User: The target is a TIGR02147 family protein from an unclassified Bdellovibrio.

Target sequence: MRQPDIFEFLNVHHFLQQMYAYRKFAEKNFSYQMWAEEMGIKDRSYLRQVVMGKRGVNAEMIERFLLNMKLNELEQQYFHILNEYSTTTTNELRDELGKKLIGLIKQKETL

Starting minibinder sequence: MNPYEVVKDMNVKEAIETLKKKDEDFAEMTDEELLFFLALLYLYGGMSKEEALKILEEYVKENQ

Co-folded model of the target and the binder:
Amino acid sequence: MRQPDIFEFLNVHHFLQQMYAYRKFAEKNFSYQMWAEEMGIKDRSYLRQVVMGKRGVNAEMIERFLLNMKLNELEQQYFHILNEYSTTTTNELRDELGKKLIGLIKQKETL
Amino acid sequence: MNPYEVVKDMNVKEAIETLKKKDEDFAEMTDEELLFFLALLYLYGGMSKEEALKILEEYVKENQ
């Protein structure tokens, strides 16, 4: 049993959903309320809507997620690009972001 | 006890009802959201992706 590896994801919301499921599996009392308190968010329903993809991940929420999950520098770079990749509507930008994601995966693989 | 340990030996209908009774997060979910989440819990518990999808599909068919 292991926590989600962000480099395996092409959608930021799917990563967050799997992180929620992992913590629900691994921790006795995990909830959106507890996660919101950890992140300094007053409204657990807002957090749930972001995780479930009903709301985007804005710049403030990115910072709160990165601090909460204690992602390393490469994982943080992937999270930022993944979030843009998840929301872009143009094929050209998506292709460019996809190339950046692949580049980060290759960097992870080189120790 | 984590939610998987509570429901691992239940059928899907029992699992959904039990999770909603025991957990405020799950009580606020739609049945569709909870089914998705249950599938993720099964995977973390060691179920194959194919078996988890099969269980969900069978439940959806029976409850249409």

Reply: The structures and binding outcomes here are all predictions, with no experimental measurements behind them.

User: In the first trial, does the binder mutation p.Phe36Leu leave binding intact?

Reply: Yes, predicted binding is essentially untouched. In the binder's third helix, leucine rests against target Gln17 as phenylalanine does, suggesting that this contact needs no aromatic ring. The starting sequence remains the working design.

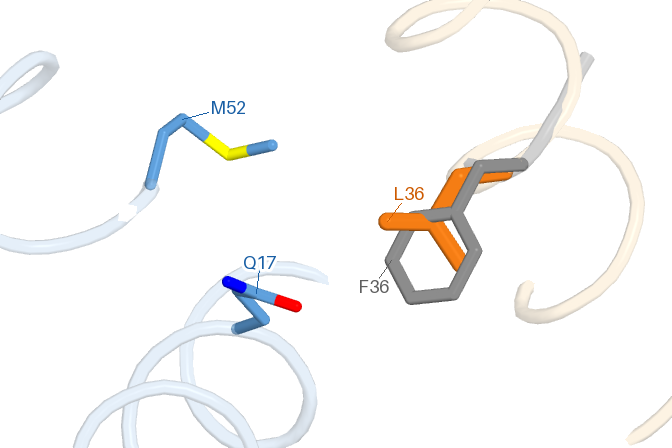
Binder mutation p.Phe36Leu, with the old side chain gray, the new one orange, and target Gln17 and Met52 blue. Only one of the repeated predictions is pictured each time, with dashes for its possible hydrogen bonds; the description keeps to bonds found in a majority of the models.

User: Does p.Phe26Trp/p.Leu40His reduce the binder's affinity for the target?

Reply: Yes, it sharply reduces predicted affinity, and the pair is dropped. Beforehand, binder loop residue Phe26 meets target Lys24, and binder Leu40, in the third helix, meets target Gln18 and Ala21. The variant cannot be placed reliably. Extra bulk at 26 or polarity at 40 could be responsible.

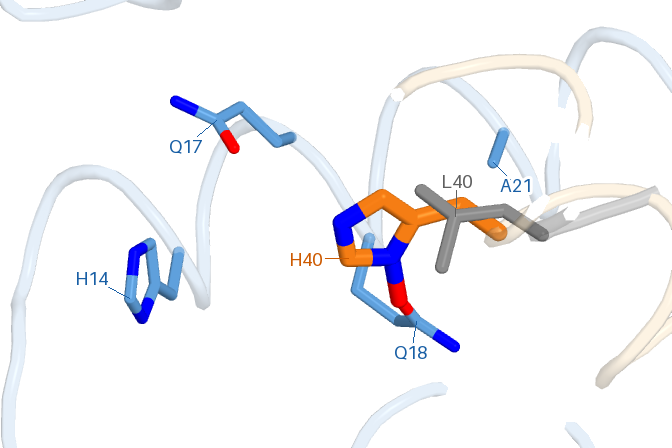
Mutation p.Leu40His beside target His14, Gln17, Gln18 and Ala21.

User: Imagine the working design with only p.Phe37Tyr/p.Leu40Ala changed. How does its affinity compare?

Reply: Predicted affinity is higher, and this becomes the working design. In the third helix, binder Tyr37 keeps phenylalanine's contacts with target Tyr20, Ala21 and Lys24, while the smaller Ala40 only grazes target Gln18 and Ala21. Binder Pro3 loses contact with target Lys24. These contacts do not explain the gain, and neither mutation can take sole credit.

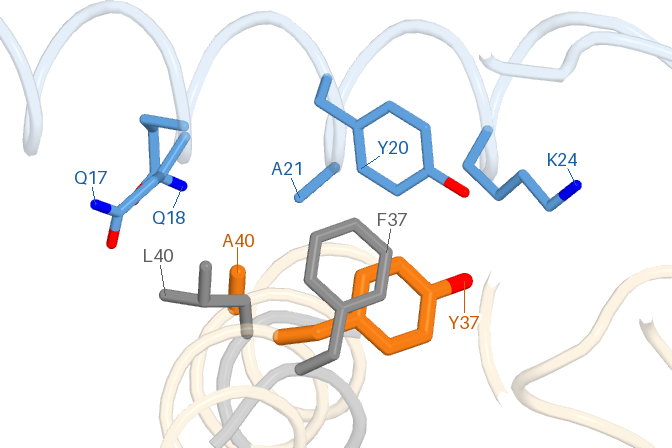
Mutations p.Phe37Tyr/p.Leu40Ala with target Gln17, Gln18, Tyr20, Ala21 and Lys24.

User: Does p.Phe36Gln/p.Gly45Trp leave binding intact?

Reply: No, it severely impairs modelled binding and is discarded. Binder residue 36 shifts from target Gln17 to Met52. Gly45, in the binder's third helix, only brushes target Phe25, whereas tryptophan presses against both Met1 and Phe25 there.

Other contacts appear, but binder Tyr37 loses target Lys24, binder Leu41 loses target Phe25, and binder Tyr44 loses its hydrogen bond to target Gln18. The added bulk may displace the helix.

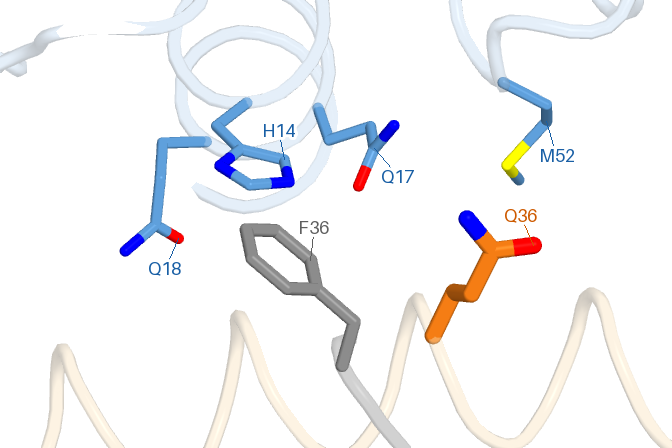
Mutation p.Phe36Gln with target His14, Gln17, Gln18 and Met52.

User: Does p.Phe36Met reduce affinity?

Reply: Yes, predicted affinity falls, so the working design stays as it is. Binder Phe36 lies against target Gln17, while methionine only skims target Gln17 and Met52. The flexible chain may settle here less well than phenylalanine or leucine.

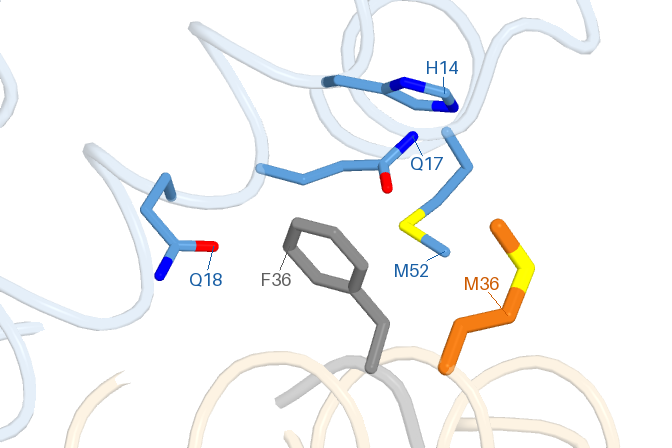
Mutation p.Phe36Met with target His14, Gln17, Gln18 and Met52.

User: Suppose the only change is p.Asn2Leu. How does affinity compare?

Reply: It is predicted to be far lower, and Asn2 stays. This loop residue near the binder's N terminus makes only glancing contact with target Phe25, and the leucine variant has no dependable bound model. So light a contact does not explain so large a loss.

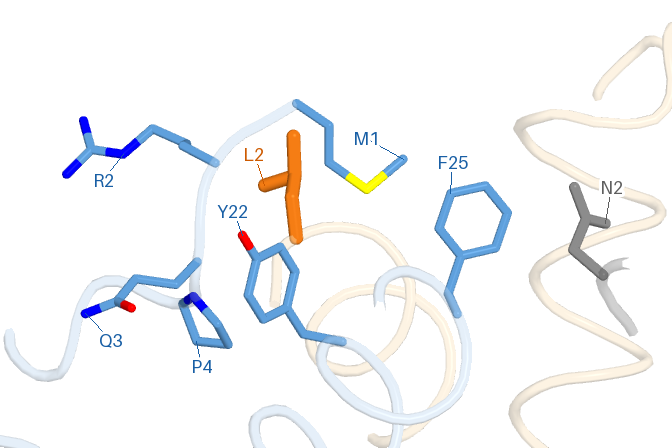
Mutation p.Asn2Leu overlaid on the earlier pose, near target Met1, Tyr22 and Phe25.

User: Does binding survive p.Asp23Gln/p.Glu28Tyr intact?

Reply: No, computed binding suffers badly, and both are dropped. In the working design's loop, Asp23 forms a salt bridge with target Lys24, and Glu28 pairs with target Arg44 and Arg48. The variant's placement is uncertain, but removing two negative charges plausibly weakens attraction to these basic residues.

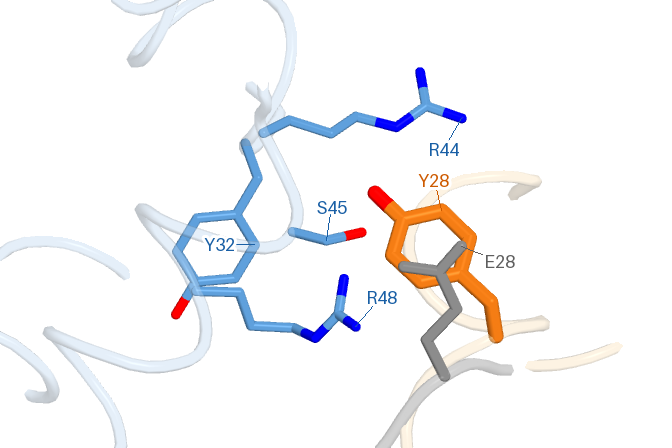
Mutation p.Glu28Tyr with target Tyr32, Arg44, Ser45 and Arg48.

User: Does p.Tyr4Ile/p.Tyr37Trp lower affinity?

Reply: Yes, predicted affinity drops steeply, and neither is kept. Tyr4, in the binder's first helix, lightly touches target Phe25, while binder Tyr37 sits against target Tyr20, Ala21 and Lys24. No trustworthy arrangement emerges for the variant. Tryptophan may be too large for that site, though the trial does not separate the mutations.

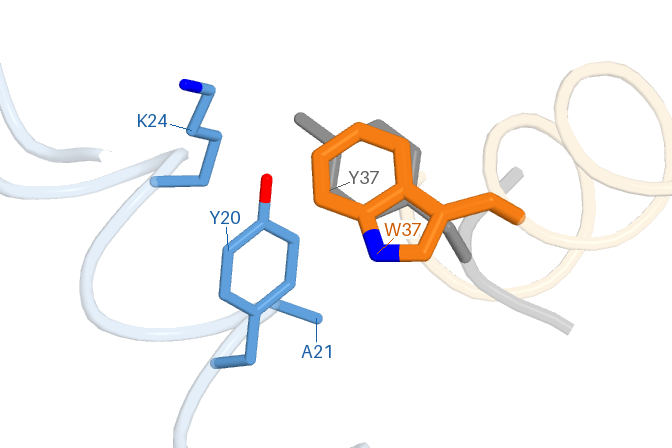
Mutation p.Tyr37Trp with target Tyr20, Ala21 and Lys24.

User: How does a version differing only by p.Ala40Glu/p.Tyr44Phe compare?

Reply: Its expected affinity is lower, so it is set aside. Binder Glu40 makes fuller contact than alanine with target Gln18 and Ala21, and hydrogen bonds to that glutamine. One helical turn along, binder Phe44 keeps tyrosine's contacts with target Met1, Ala21, Tyr22 and Phe25 but loses its hydrogen bond to target Gln18. The new bond may not repay the lost one, or the added charge may be costly.

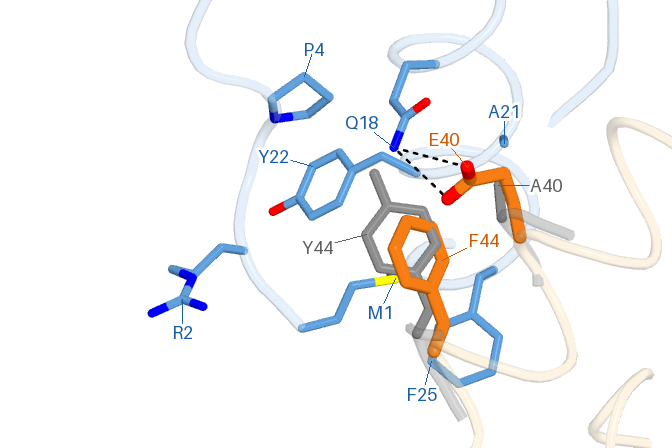
Mutations p.Ala40Glu/p.Tyr44Phe with target Met1, Gln18, Ala21, Tyr22 and Phe25.

User: Does p.Phe26Asn leave binding intact?

Reply: Yes, and it greatly improves predicted binding, so Asn26 joins the working design. Phenylalanine in this binder loop leans on target Tyr20 and Lys24, whereas asparagine hydrogen bonds to that tyrosine. A small polar partner seems to suit the spot better than a large ring.

Elsewhere, binder Asn2 and Pro3 gain packing against target Phe25 and Lys24, respectively. Binder Glu28 loses its salt bridge to target Arg44, and binder Met29 leaves target Tyr20.

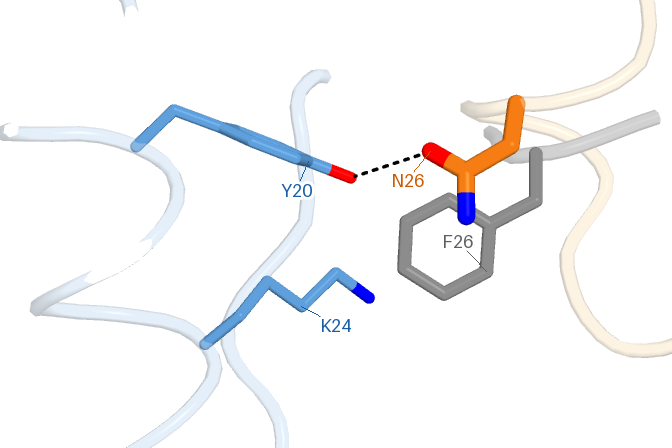
Mutation p.Phe26Asn with target Tyr20 and Lys24.

User: Does the reversion p.Tyr37Phe reduce affinity?

Reply: Yes, predicted affinity falls a long way, and Tyr37 stays. Its ring lies against target Tyr20, Ala21 and Lys24, and without the hydroxyl the binder has no reliable placement. The hydroxyl appears important in this version, although the starting design docks with phenylalanine. The contacts do not show why.

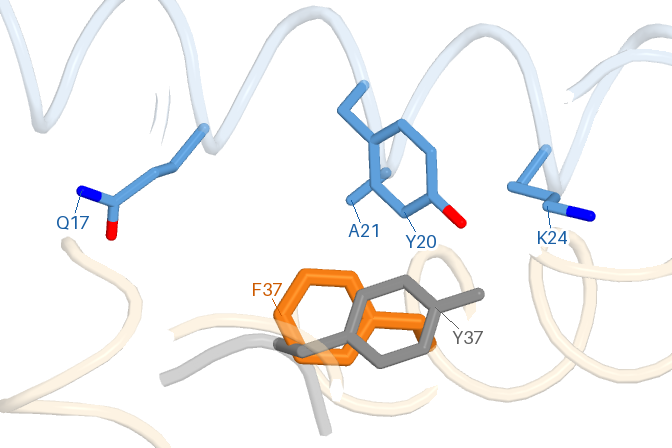
Mutation p.Tyr37Phe overlaid on the earlier pose, with target Gln17, Tyr20, Ala21 and Lys24.

User: Picture the working design with just p.Tyr44Leu. How does affinity compare?

Reply: Modelled affinity is much lower, so Tyr44 is retained. It contacts target Met1, Gln18, Ala21, Tyr22 and Phe25 and hydrogen bonds to the glutamine. The variant's contacts are uncertain, but leucine offers neither a broad aromatic face nor a hydroxyl, which probably accounts for the loss.

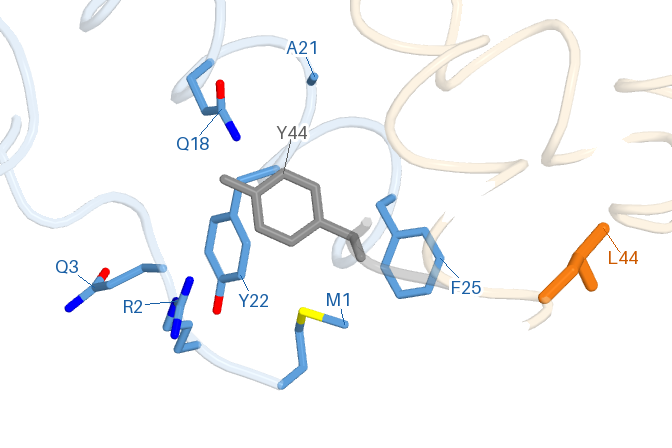
Mutation p.Tyr44Leu overlaid on the earlier pose, with target Gln18, Ala21, Tyr22 and Phe25.

User: Does p.Asp23Leu/p.Tyr44Val preserve binding?

Reply: No, predicted binding is heavily impaired, and the pair is rejected. No convincing complex emerges. Leucine cannot reproduce binder Asp23's salt bridge to target Lys24, and valine lacks the ring and hydroxyl that binder Tyr44 presents to the target. Either loss could contribute.

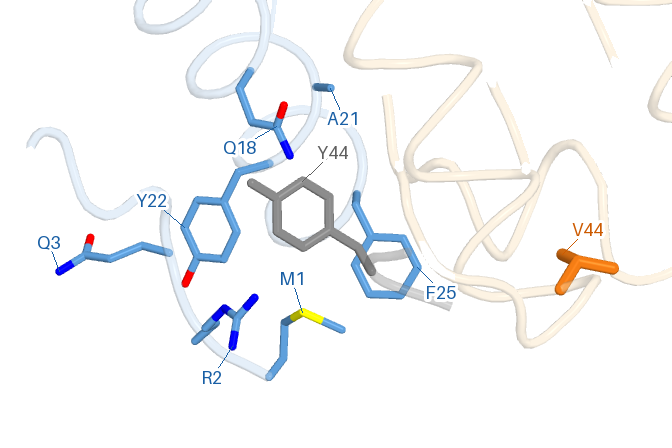
Mutation p.Tyr44Val overlaid on the earlier pose, with target Gln18, Ala21, Tyr22 and Phe25.

User: Does p.Gly45Val weaken affinity?

Reply: Yes, it greatly weakens computed affinity, and glycine stays. Binder Gly45 just grazes target Phe25, and the valine variant cannot be positioned with confidence. Together with the earlier tryptophan trial, this suggests there is little room for a side chain.

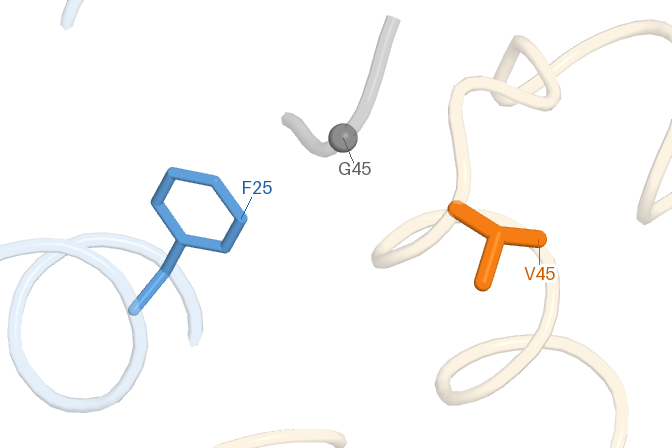
Mutation p.Gly45Val overlaid on the earlier pose, beside target Phe25.

User: With p.Tyr37Glu as the sole difference, how does affinity compare?

Reply: It is far lower in the prediction, so the mutation is dropped. The variant's binding position is unresolved. Glutamate might seem a good partner for target Lys24, but it probably cannot replace the ring's packing across target Tyr20, Ala21 and Lys24.

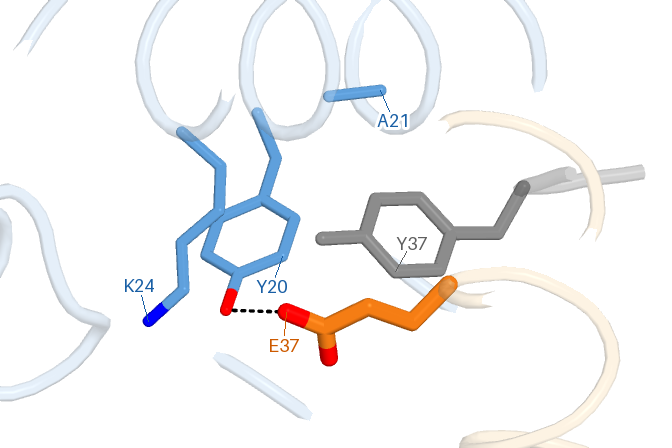
Mutation p.Tyr37Glu with target Tyr20, Ala21 and Lys24.

User: Does p.Phe36Met/p.Tyr37Phe leave binding intact?

Reply: No, predicted binding is much poorer, and the working design is unchanged. Its Phe36 now meets target His14 and Gln17, and its Tyr37 meets target Tyr20, Ala21 and Lys24. The variant gives no dependable contacts. Losing the hydroxyl may be enough, since p.Tyr37Phe alone fares similarly.

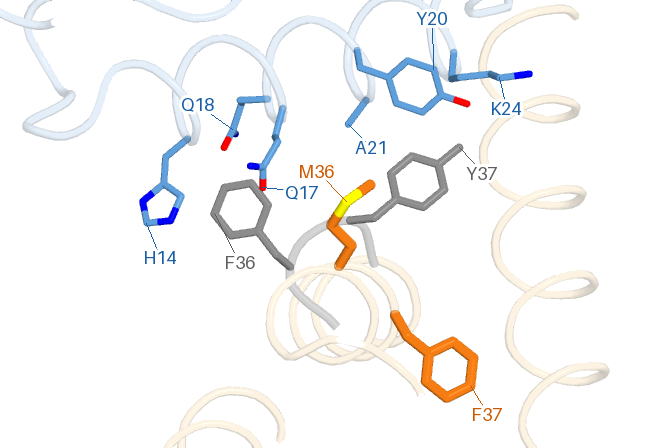
Mutations p.Phe36Met/p.Tyr37Phe overlaid on the earlier pose, with target His14, Gln17, Tyr20 and Lys24.

User: Does p.Phe36Met/p.Leu43Val reduce affinity?

Reply: No, it raises predicted affinity, and both enter the working design. In the binder's third helix, Phe36 rests on target His14 and Gln17, and Leu43 brushes target Gln18. Neither replacement keeps a consistent target contact, and binder Asp25 loses a hydrogen bond to target Tyr20, so the contacts leave the gain unexplained. Because p.Phe36Met alone is unfavorable in an earlier design, its effect may depend on Val43 or Asn26.

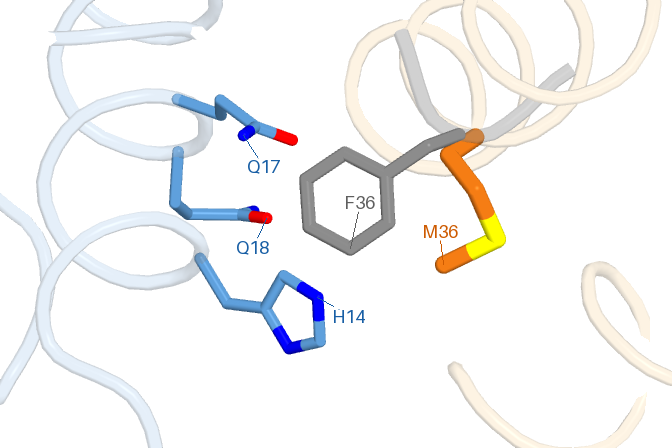
Mutation p.Phe36Met with target His14, Gln17 and Gln18.

User: Imagine changing only p.Asp23Ser/p.Ala40Val. How does affinity compare?

Reply: Expected affinity is far lower, and neither is adopted. The variant has no reliable bound arrangement. Serine gives up the charge behind binder Asp23's salt bridge to target Lys24. Valine is bulkier and less suited to a helix than binder Ala40, which just reaches target Gln18 and Ala21. Either could be responsible.

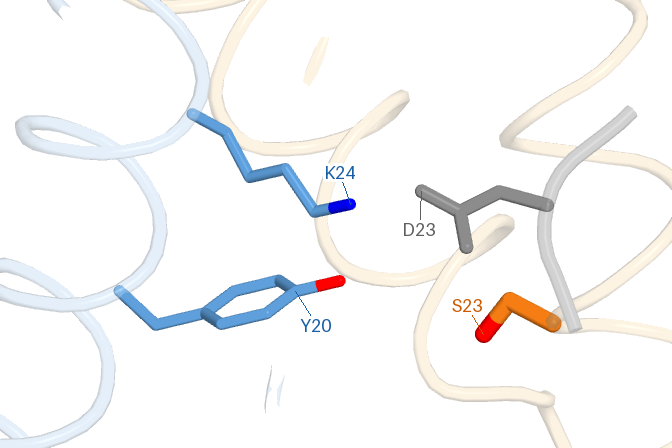
Mutation p.Asp23Ser overlaid on the earlier pose, with target Tyr20 and Lys24.

User: Which design is best overall?

Reply: The one carrying p.Phe26Asn/p.Phe36Met/p.Phe37Tyr/p.Leu40Ala/p.Leu43Val. It is predicted to bind far better than the start, with a confidently modelled interface.

Final sequence: MNPYEVVKDMNVKEAIETLKKKDEDNAEMTDEELLMYLAALYVYGGMSKEEALKILEEYVKENQ

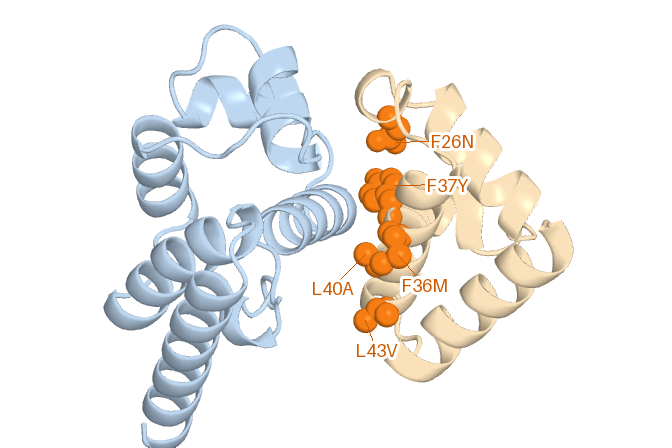
The final complex, with the target pale blue, the binder pale orange and side chains that differ from the start as orange spheres.

User: What does this target want from a binder?

Reply: The predictions favor two tyrosines on the binder's third helix. Tyr37 covers target Tyr20, Ala21 and Lys24, while Tyr44 covers target Ala21, Tyr22 and Phe25 and hydrogen bonds to target Gln18. Binder Asn2, Tyr4 and Leu41 also gather around target Phe25.

In the binder's loop, they favor a small polar Asn26 bonding to target Tyr20, amid acidic residues: Asp23 and Asp25 pair with target Lys24, and Glu28 with target Arg48. Support for binder Asp23, Glu28, the small Ala40 and the Met36/Val43 combination comes from paired mutations, so their individual roles are less certain, and Asp25 is never varied.

The predictions argue against replacing either tyrosine, even with phenylalanine, neutralizing the loop's acids, putting leucine at binder position 2, or adding bulk at binder Gly45.